How can a small protein grip a surface where nonpolar side chains lie scattered among polar and charged ones? It has to cover the exposed hydrocarbon while leaving each polar group either a partner or access to water. The target here, an Hpt domain-containing protein from Victivallis vadensis, poses this problem on a largely helical face. Every structure and binding outcome that follows comes from computation rather than experiment.

The target sequence is: MKSAILDHLRENFEITGDNAVMVLDTYCQTLERHVRELGAAINDEDILKIRAVTHSMMGCSSNVGAISILKRAGEINQAAHRRDLSAARRSYALLCEEVRNLD

The starting design, a 94-residue minibinder, is: MSENEKKIKAAAEKVDDDPEAQFNFIFLILKEINELRKNGTEEEVEKFMELLEEILEKIRNRKLKKFFRNALVDLEEILEEKRRRREGGGEEED

The two are predicted to dock like this:
């Protein structure tokens, strides 16, 4: 996953070297915060918060080319739009697995 | 550039403790540096350097300060290259 992000940054934005590492590190820190906030929002059944957090995740993930994270955040966003918390929880579990695999 | 400058100034107000703001800010600055490298005038590069210097004075996050110092070094190199091309334009004998 991380090497694909580095390739995306190089190919699409000419961001390489230490700058690419900085972007990747701040993305990962942001992602960790988003995952925590999303988990809390799902536990609170807070539809608006779920949609706000997943929208932010989609924007950040799209920018760095984190395609699997983008896809999962989109699924959770759509589940929240449908008010389908069971689908949101299932996709959140898969998201958490994918976040662990970034390392 | 005026549009990006407004975005950068707005982002700078929230960056010290918010990882998402930090990410967006870093990404925006790096994109602008690359745009200036390709298509920026010397004046545009100088103005962007002034903006980053102004913001650097206000941020306290140590990692961001290092990033800004490195960005200013990159912009200085860009500015020097543009000056060399302008001054050496009549000397281009390859």
């Amino acid at each position: 996953m991380k090497s694909a992000i580095l390739d995306h940054l190089r190919e699409n934005f000419e961001i390489t070297g230490d700058n690419a590492v900085m972007v990747l590190d701040t993305y990962c820190q942001t992602l960790e915060r988003h995952v925590r906030e999303l988990g809390a929002a799902i536990n609170d059944e807070d539809i608006l918060k779920i949609r706000a957090v997943t929208h932010s995740m989609m924007g950040c993930s799209s920018n760095v080319g984190a395609i699997s994270i983008l896809k999962r955040a989109g699924e959770i966003n759509q589940a929240a739009h449908r008010r389908d918390l069971s689908a949101a929880r299932r996709s959140y579990a898969l998201l958490c697995e994918e976040v662990r695999n970034l390392d | 550039m005026s549009e990006n400058e407004k975005k950068i100034k707005a982002a700078a107000e929230k960056v010290d403790d918010d990882p998402e703001a930090q990410f967006n800010f870093i990404f925006l600055i790096l994109k602008e540096i690359n745009e200036l490298r390709k298509n920026g005038t010397e004046e545009e590069v100088e103005k962007f350097m002034e903006l980053l210097e102004e913001i650097l004075e206000k941020i306290r996050n140590r990692k961001l300060k290092k990033f800004f110092r490195n960005a200013l070094v990159d912009l200085e190199e860009i500015l020097e290259e543009k000056r060399r091309r302008r001054e050496g334009g009549g000397e281009e004998e390859d």

The binder lays its second helix along the site, with support from its fourth. Each mutant is made from the best design so far, the incumbent, and compared with it.

The first mutant has isoleucine in place of Pro19, which sits at the start of the binder's second helix, touching target Gln29 and Arg33 and hydrogen bonding through its backbone to Thr30. The modelled interaction gets much stronger, and this mutant becomes the incumbent. Ile19 keeps those contacts and also reaches target Thr26, which binder Ile26 relinquishes, while binder Glu20 gains a salt bridge to target Arg33. The larger, branched side chain probably covers the carbon portions of these polar residues better than proline does.

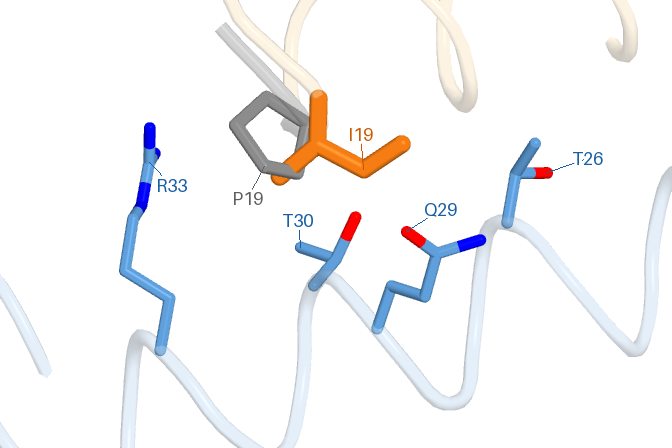
Isoleucine in place of Pro19 near target Thr26, Gln29, Thr30 and Arg33, with the old side chain gray, the new one orange and target residues blue. Here and below, any dashes link polar atoms that lie close in one sampled model; the text follows the consensus of the predictions, so the two can differ.

Next comes tyrosine in place of Asn34, farther along the same helix. The asparagine hydrogen bonds to the backbone of target Phe13 and rests against Glu14. The mutation is expected to help, and it is kept. Tyr34 lies against both residues without the hydrogen bond, which suggests that a broad ring is worth more here than a small polar link.

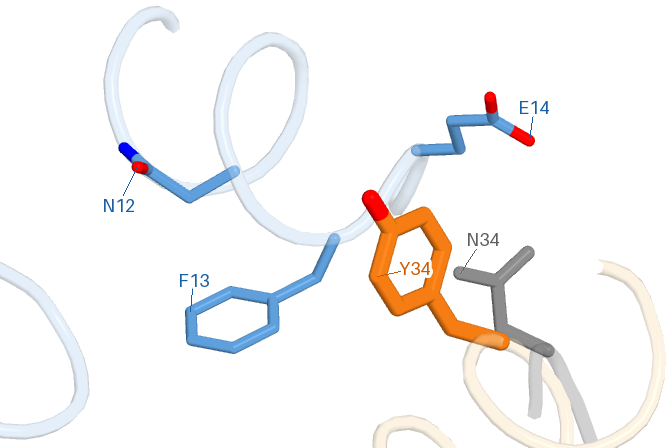
Tyrosine in place of Asn34, beside target Asn12, Phe13 and Glu14.

A triple mutant has valine in place of Phe27, aspartate in place of Arg37 and asparagine in place of Ala71. On the second helix, Phe27 touches target Phe13, Ile15 and Asn63, and Arg37 grazes target Glu14; Ala71, on the fourth, has no steady partner. The combination comes out ahead in the prediction, and all three mutations are carried forward. Val27 meets target Val23 and Asn63, Asp37 sits near the like charge of target Glu14, and Asn71 brushes target Asn19. Binder Glu20, Ile26 and Lys31 gain contacts with target Cys60, Thr26 and the Asn63 backbone, respectively. The smaller valine may let the helix settle closer, but no single mutation can be credited.

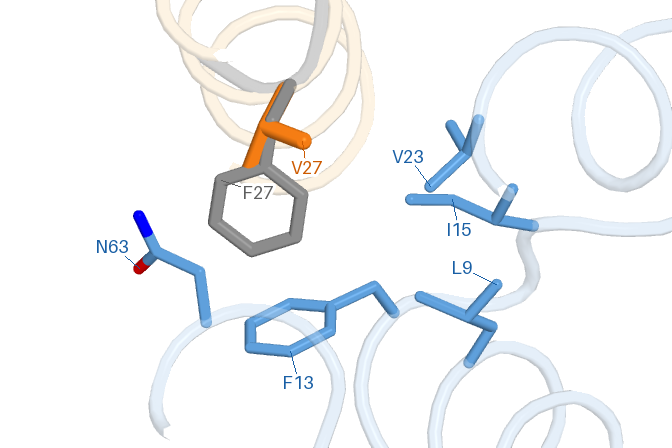
Valine in place of Phe27, among target Phe13, Ile15, Val23 and Asn63.

Now consider glutamate in place of Phe23, whose ring projects from the second helix onto target Thr26, Tyr27, Cys60 and Val64. The change is disfavored by the calculation. Glu23 retains only target Thr26 and Tyr27, and binder Lys31 loses a hydrogen bond to target Asn63. A carboxylate is costly to remove from water and probably suits this largely nonpolar patch poorly.

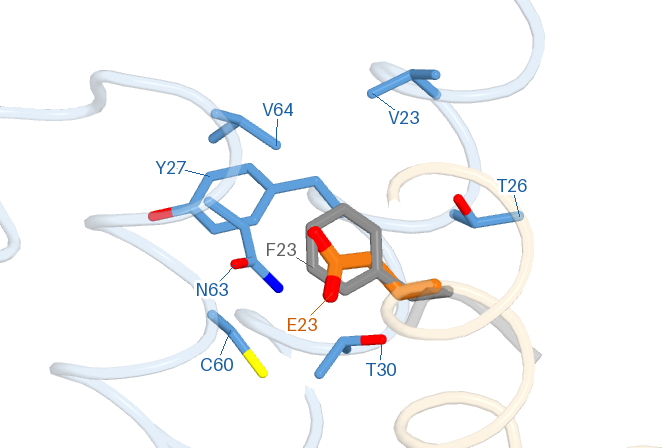
Glutamate in place of Phe23, with target Thr26, Tyr27, Cys60 and Val64 among its neighbors.

Lysine in place of Asp37 reverses the charge of a binder residue lying close to the negative Glu14 of the target. This is expected to hurt, so aspartate stays. Lys37 does form a salt bridge with that glutamate, while binder Phe67 loses touch with target Asn19. The contacts do not clearly explain the result, although exposed salt bridges often yield little because water already stabilizes both charges.

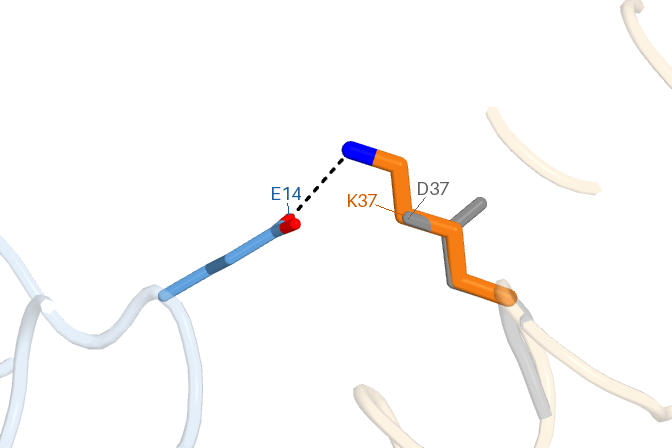
Lysine in place of Asp37, opposite target Glu14.

Another mutant puts leucine in place of Phe23, glutamate in place of Ile26 and isoleucine in place of Leu30, all on the second helix. Phe23 covers the patch around target Tyr27 and Val64, Ile26 touches target Met22 and Thr26, and Leu30 touches target Ile15 and Asn19. The modelled interaction gets much weaker. Leu23 gains target Thr30 but misses Val64, Glu26 adds a hydrogen bond to target Thr26, and Ile30 trades target Asn19 for Phe13. The new bond apparently cannot offset the reshaping of this nonpolar face, though the blame cannot be apportioned.

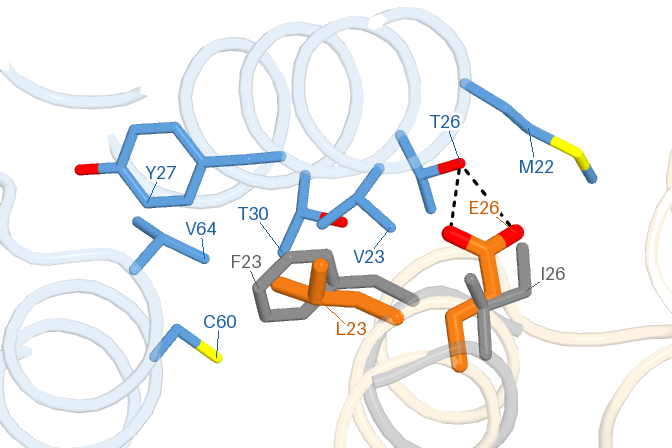
Leucine in place of Phe23 and glutamate in place of Ile26, facing target Met22, Thr26, Tyr27, Thr30, Cys60 and Val64.

Leucine in place of Ile26 moves only a branch point in the side chain that meets target Met22 and Thr26. The mutant comes out behind in the prediction. Leu26 keeps both partners and adds target Val23, but binder Val27 loses that same residue. Binder Lys31 and Lys63 also let go of the target's Asn63 backbone and Met22, respectively. Leucine's shape may disturb the seating of its neighbors.

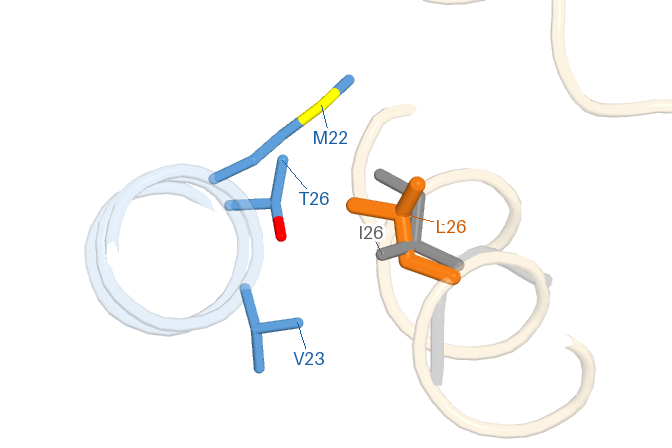
Leucine in place of Ile26, against target Met22, Val23 and Thr26.

In the binder's tail, aspartate in place of Glu91 shortens a side chain that has no lasting contact with the target. The mutation is predicted to be harmless but brings no gain, and the incumbent stands. Asp91 likewise stays clear of the site, which probably accounts for the indifference.

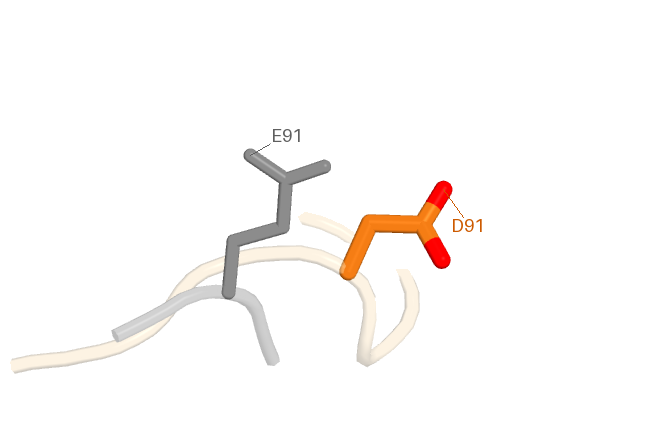
Aspartate in place of Glu91, with the old binder laid onto the new pose and no target residue close enough to draw.

Glutamine in place of Ile19 alters the binder residue that lies across target Thr26, Gln29 and Arg33 and bonds through its backbone to Thr30. The calculation strongly disfavors it. No reliable arrangement of the complex emerges, so new contacts cannot be described. Since isoleucine outdoes both proline and glutamine, the position seems to reward nonpolar bulk despite its polar surroundings.

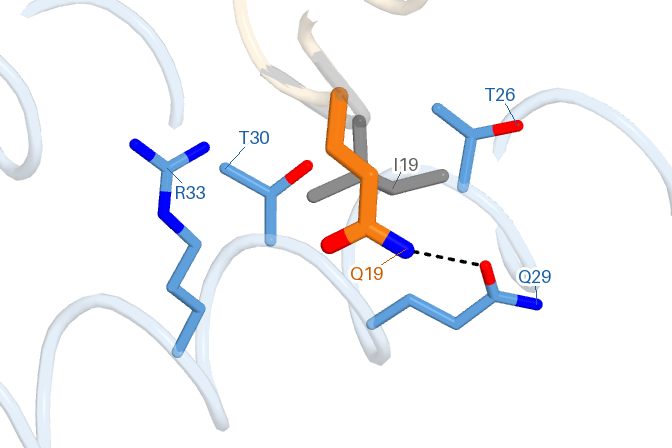
Glutamine in place of Ile19, shown with target Thr26, Gln29, Thr30 and Arg33.

On the fourth helix, alanine in place of Asn70 removes an amide with no regular target partner. The modelled interaction is essentially unchanged, and the mutation is not adopted. Ala70 makes no steady contact either. Binder Lys31 loses its hydrogen bond to the backbone of target Asn63, suggesting that this bond alone is not decisive.

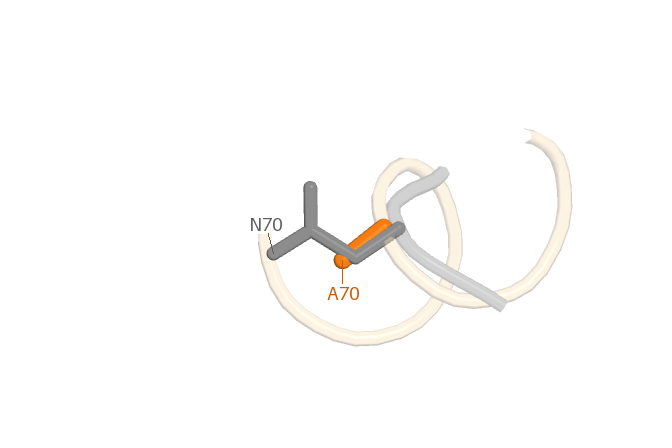
Alanine in place of Asn70, with no target residue near enough to show.

Glutamate in place of Leu30 brings a charge to the part of the second helix that rests on target Ile15 and Asn19. It is predicted to be very harmful. Glu30 holds only target Ile15, and other links disappear: binder Val27 with target Val23, binder Lys31 with the target Asn63 backbone, and the salt bridge from binder Lys63 to target Asp25. A charge pressed against hydrocarbon plausibly unsettles the wider interface.

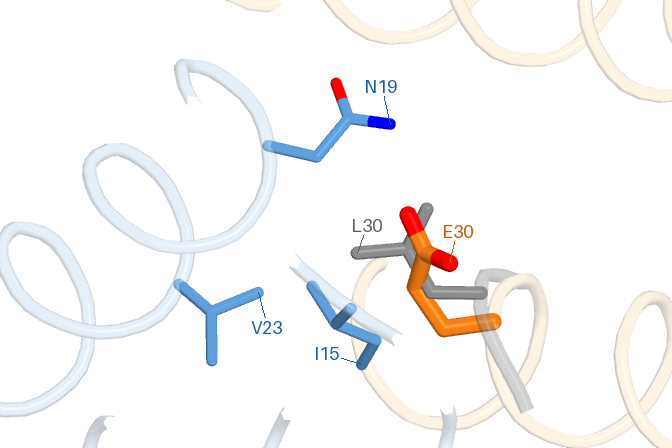
Glutamate in place of Leu30, near target Ile15, Asn19 and Val23.

The next mutant has glycine in place of Glu43 and leucine in place of Phe48 on the third helix, with isoleucine in place of Leu64 on the fourth. None of the original residues steadily touches the target. The set comes out far behind in the prediction. The only new contact, a glancing one between Ile64 and target Met22, does not explain this. Glycine tends to destabilize helices and the other mutations could alter internal packing, so the binder's own fold may suffer.

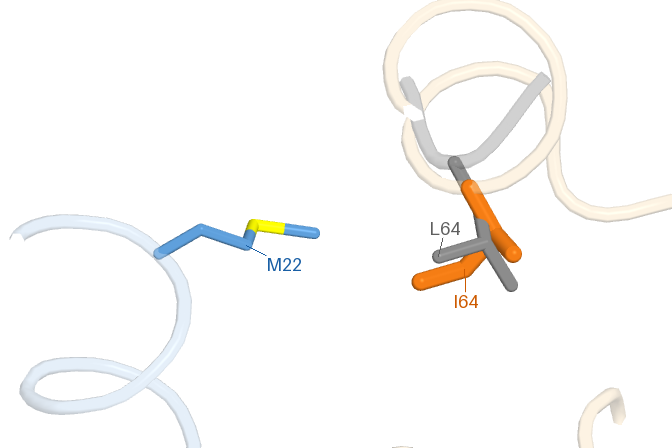
Isoleucine in place of Leu64, next to target Met22.

Tyrosine in place of Glu20 is combined with tryptophan in place of Tyr34 and aspartate in place of Asn71. Early in the second helix, Glu20 pairs with target Arg33, hydrogen bonds to His34 and Ser56, and touches Thr30 and Cys60. Binder Tyr34 covers target Phe13 and Glu14, and binder Asn71 skims target Asn19. Together the mutations are expected to hurt badly. Trp34 and Asp71 keep their predecessors' contacts. Tyr20 lies against target Thr30, Arg33 and His34 but exchanges the glutamate's polar network for a hydrogen bond to target Glu37. Binder Asp18 also loses its salt bridge to target Arg33, and binder Ile19 its backbone bond to target Thr30. Disruption around position 20 is a plausible cause, though this mutant does not isolate it.

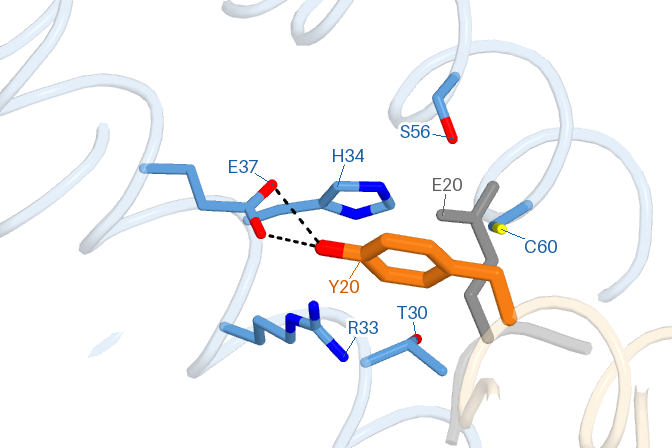
Tyrosine in place of Glu20, amid target Thr30, Arg33, His34, Glu37, Ser56 and Cys60.

Valine in place of Ile26 trims a carbon from the binder side chain lying on target Met22 and Thr26. The modelled interaction gets weaker. Val26 touches target Met22 and Val23 but no longer Thr26, and binder Phe67 parts from target Asn19. With leucine also behind, this position appears sensitive to both length and branching.

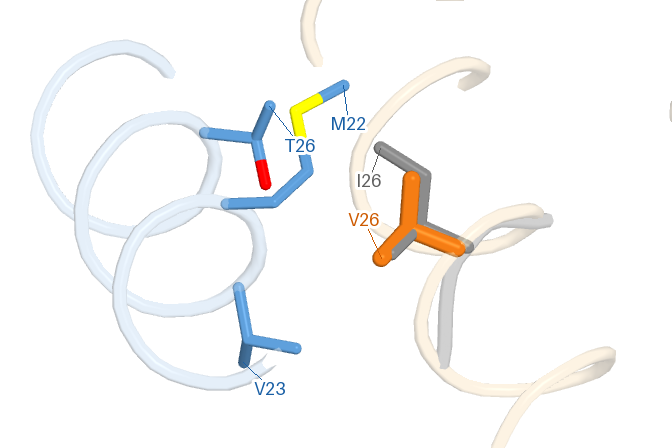
Valine in place of Ile26, beside target Met22, Val23 and Thr26.

Serine in place of Gly88 adds a small polar side chain at the end of the fourth helix, where glycine makes no consistent target contact. The calculation is indifferent, and glycine is retained. Ser88 finds no partner, presumably because it lies too far from the site.

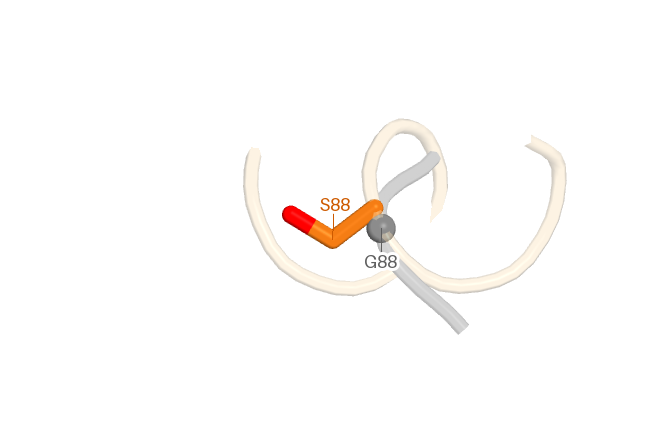
Serine in place of Gly88, with no target residue within drawing range.

A further mutant has lysine in place of each of Ile19, Glu20 and Leu30. The first two engage the region around target Thr30 and Arg33, and the third rests on target Ile15 and Asn19. The combination is heavily disfavored by the calculation, which finds no trustworthy placement for the binder. Positive charges near target Arg33 and the loss of nonpolar packing could both contribute.

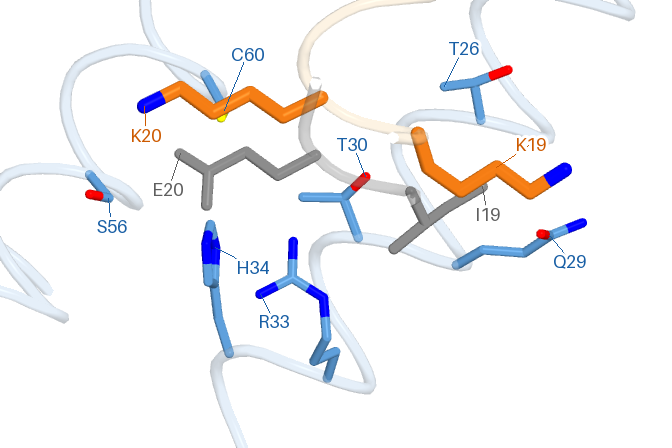
Lysine in place of Glu20 and of Ile19, shown with target Thr26, Gln29, Thr30, Arg33, His34 and Ser56.

Now take serine in place of each of Glu20, Lys31 and Lys63. Glu20 bonds to target Arg33, His34 and Ser56; Lys31 touches target Phe13 and bonds to Asn63; Lys63, on the fourth helix, touches target Met22 and pairs with Asp25. This mutant falls far behind in the prediction, and its complex is too uncertain for contacts to be read. Serine is uncharged and probably too short to replace these links, but their separate importance remains unknown.

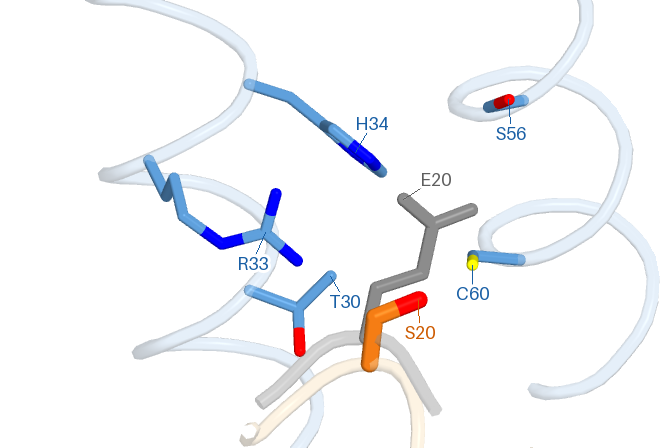
Serine in place of Glu20, shown with target Thr30, Arg33, His34, Ser56 and Cys60.

Tryptophan in place of Phe23 is joined by two fourth-helix mutations, leucine in place of Phe67 and glutamate in place of Asp74. Phe23 sits on target Thr26, Tyr27, Cys60 and Val64, Phe67 leans on target Asn19 and Met22, and Asp74 only just reaches target Asn19. The set is predicted to be severely harmful, and no dependable binding geometry results. Tryptophan may be too large for the patch, although the other mutations could equally be responsible.

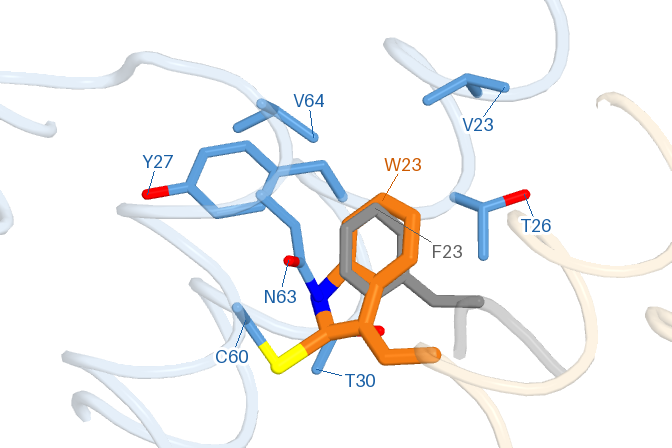
Tryptophan in place of Phe23, shown with target residues including Thr26, Tyr27, Cys60 and Val64.

The best design overall is therefore the third mutant, which differs from the start by carrying Ile19, Val27, Tyr34, Asp37 and Asn71. It comes out far ahead of the starting design in the prediction, and its interface is modelled with confidence.

Its sequence is: MSENEKKIKAAAEKVDDDIEAQFNFIVLILKEIYELDKNGTEEEVEKFMELLEEILEKIRNRKLKKFFRNNLVDLEEILEEKRRRREGGGEEED

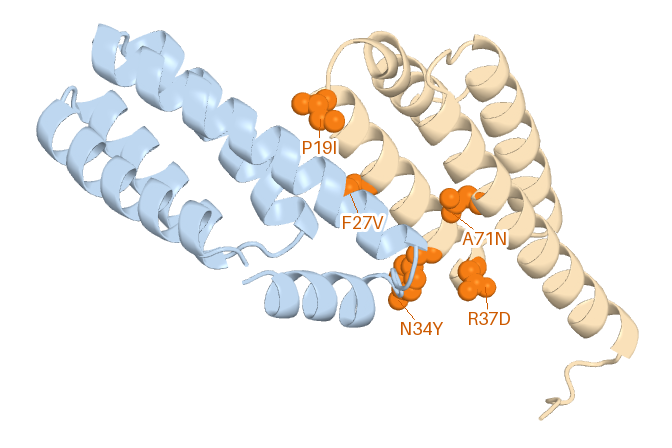
The whole final complex, with the target pale blue, the binder pale orange and the side chains that differ from the start as orange spheres.

For this target, the predictions favor a binder helix with a closely fitted nonpolar face. It carries Ile19 across target Thr26, Gln29 and Arg33, Phe23 against target Tyr27, Cys60 and Val64, Ile26 on target Met22 and Thr26, and Leu30 on target Ile15 and Asn19. An aromatic Tyr34 is preferred to asparagine over target Phe13 and Glu14, and the small Val27 belongs to a favored combination. Polar groups complete the modelled interface: binder Asp18 and Glu20 face target Arg33, with Glu20 also bonding to target His34 and Ser56, while binder Lys31, Lys38 and Lys63 meet target Asn63, Glu14 and Asp25, respectively. Binder Phe67 adds cover for target Met22. Neither it nor these charged residues have been varied alone.

The predictions argue against glutamine at binder position 19, negative charge at 23 or 30, and even close relatives of isoleucine at 26. They prefer aspartate to lysine at 37, despite the salt bridge lysine offers. Mild mutations away from the site bring no computed gain, and those that might loosen the binder's fold are best treated with caution.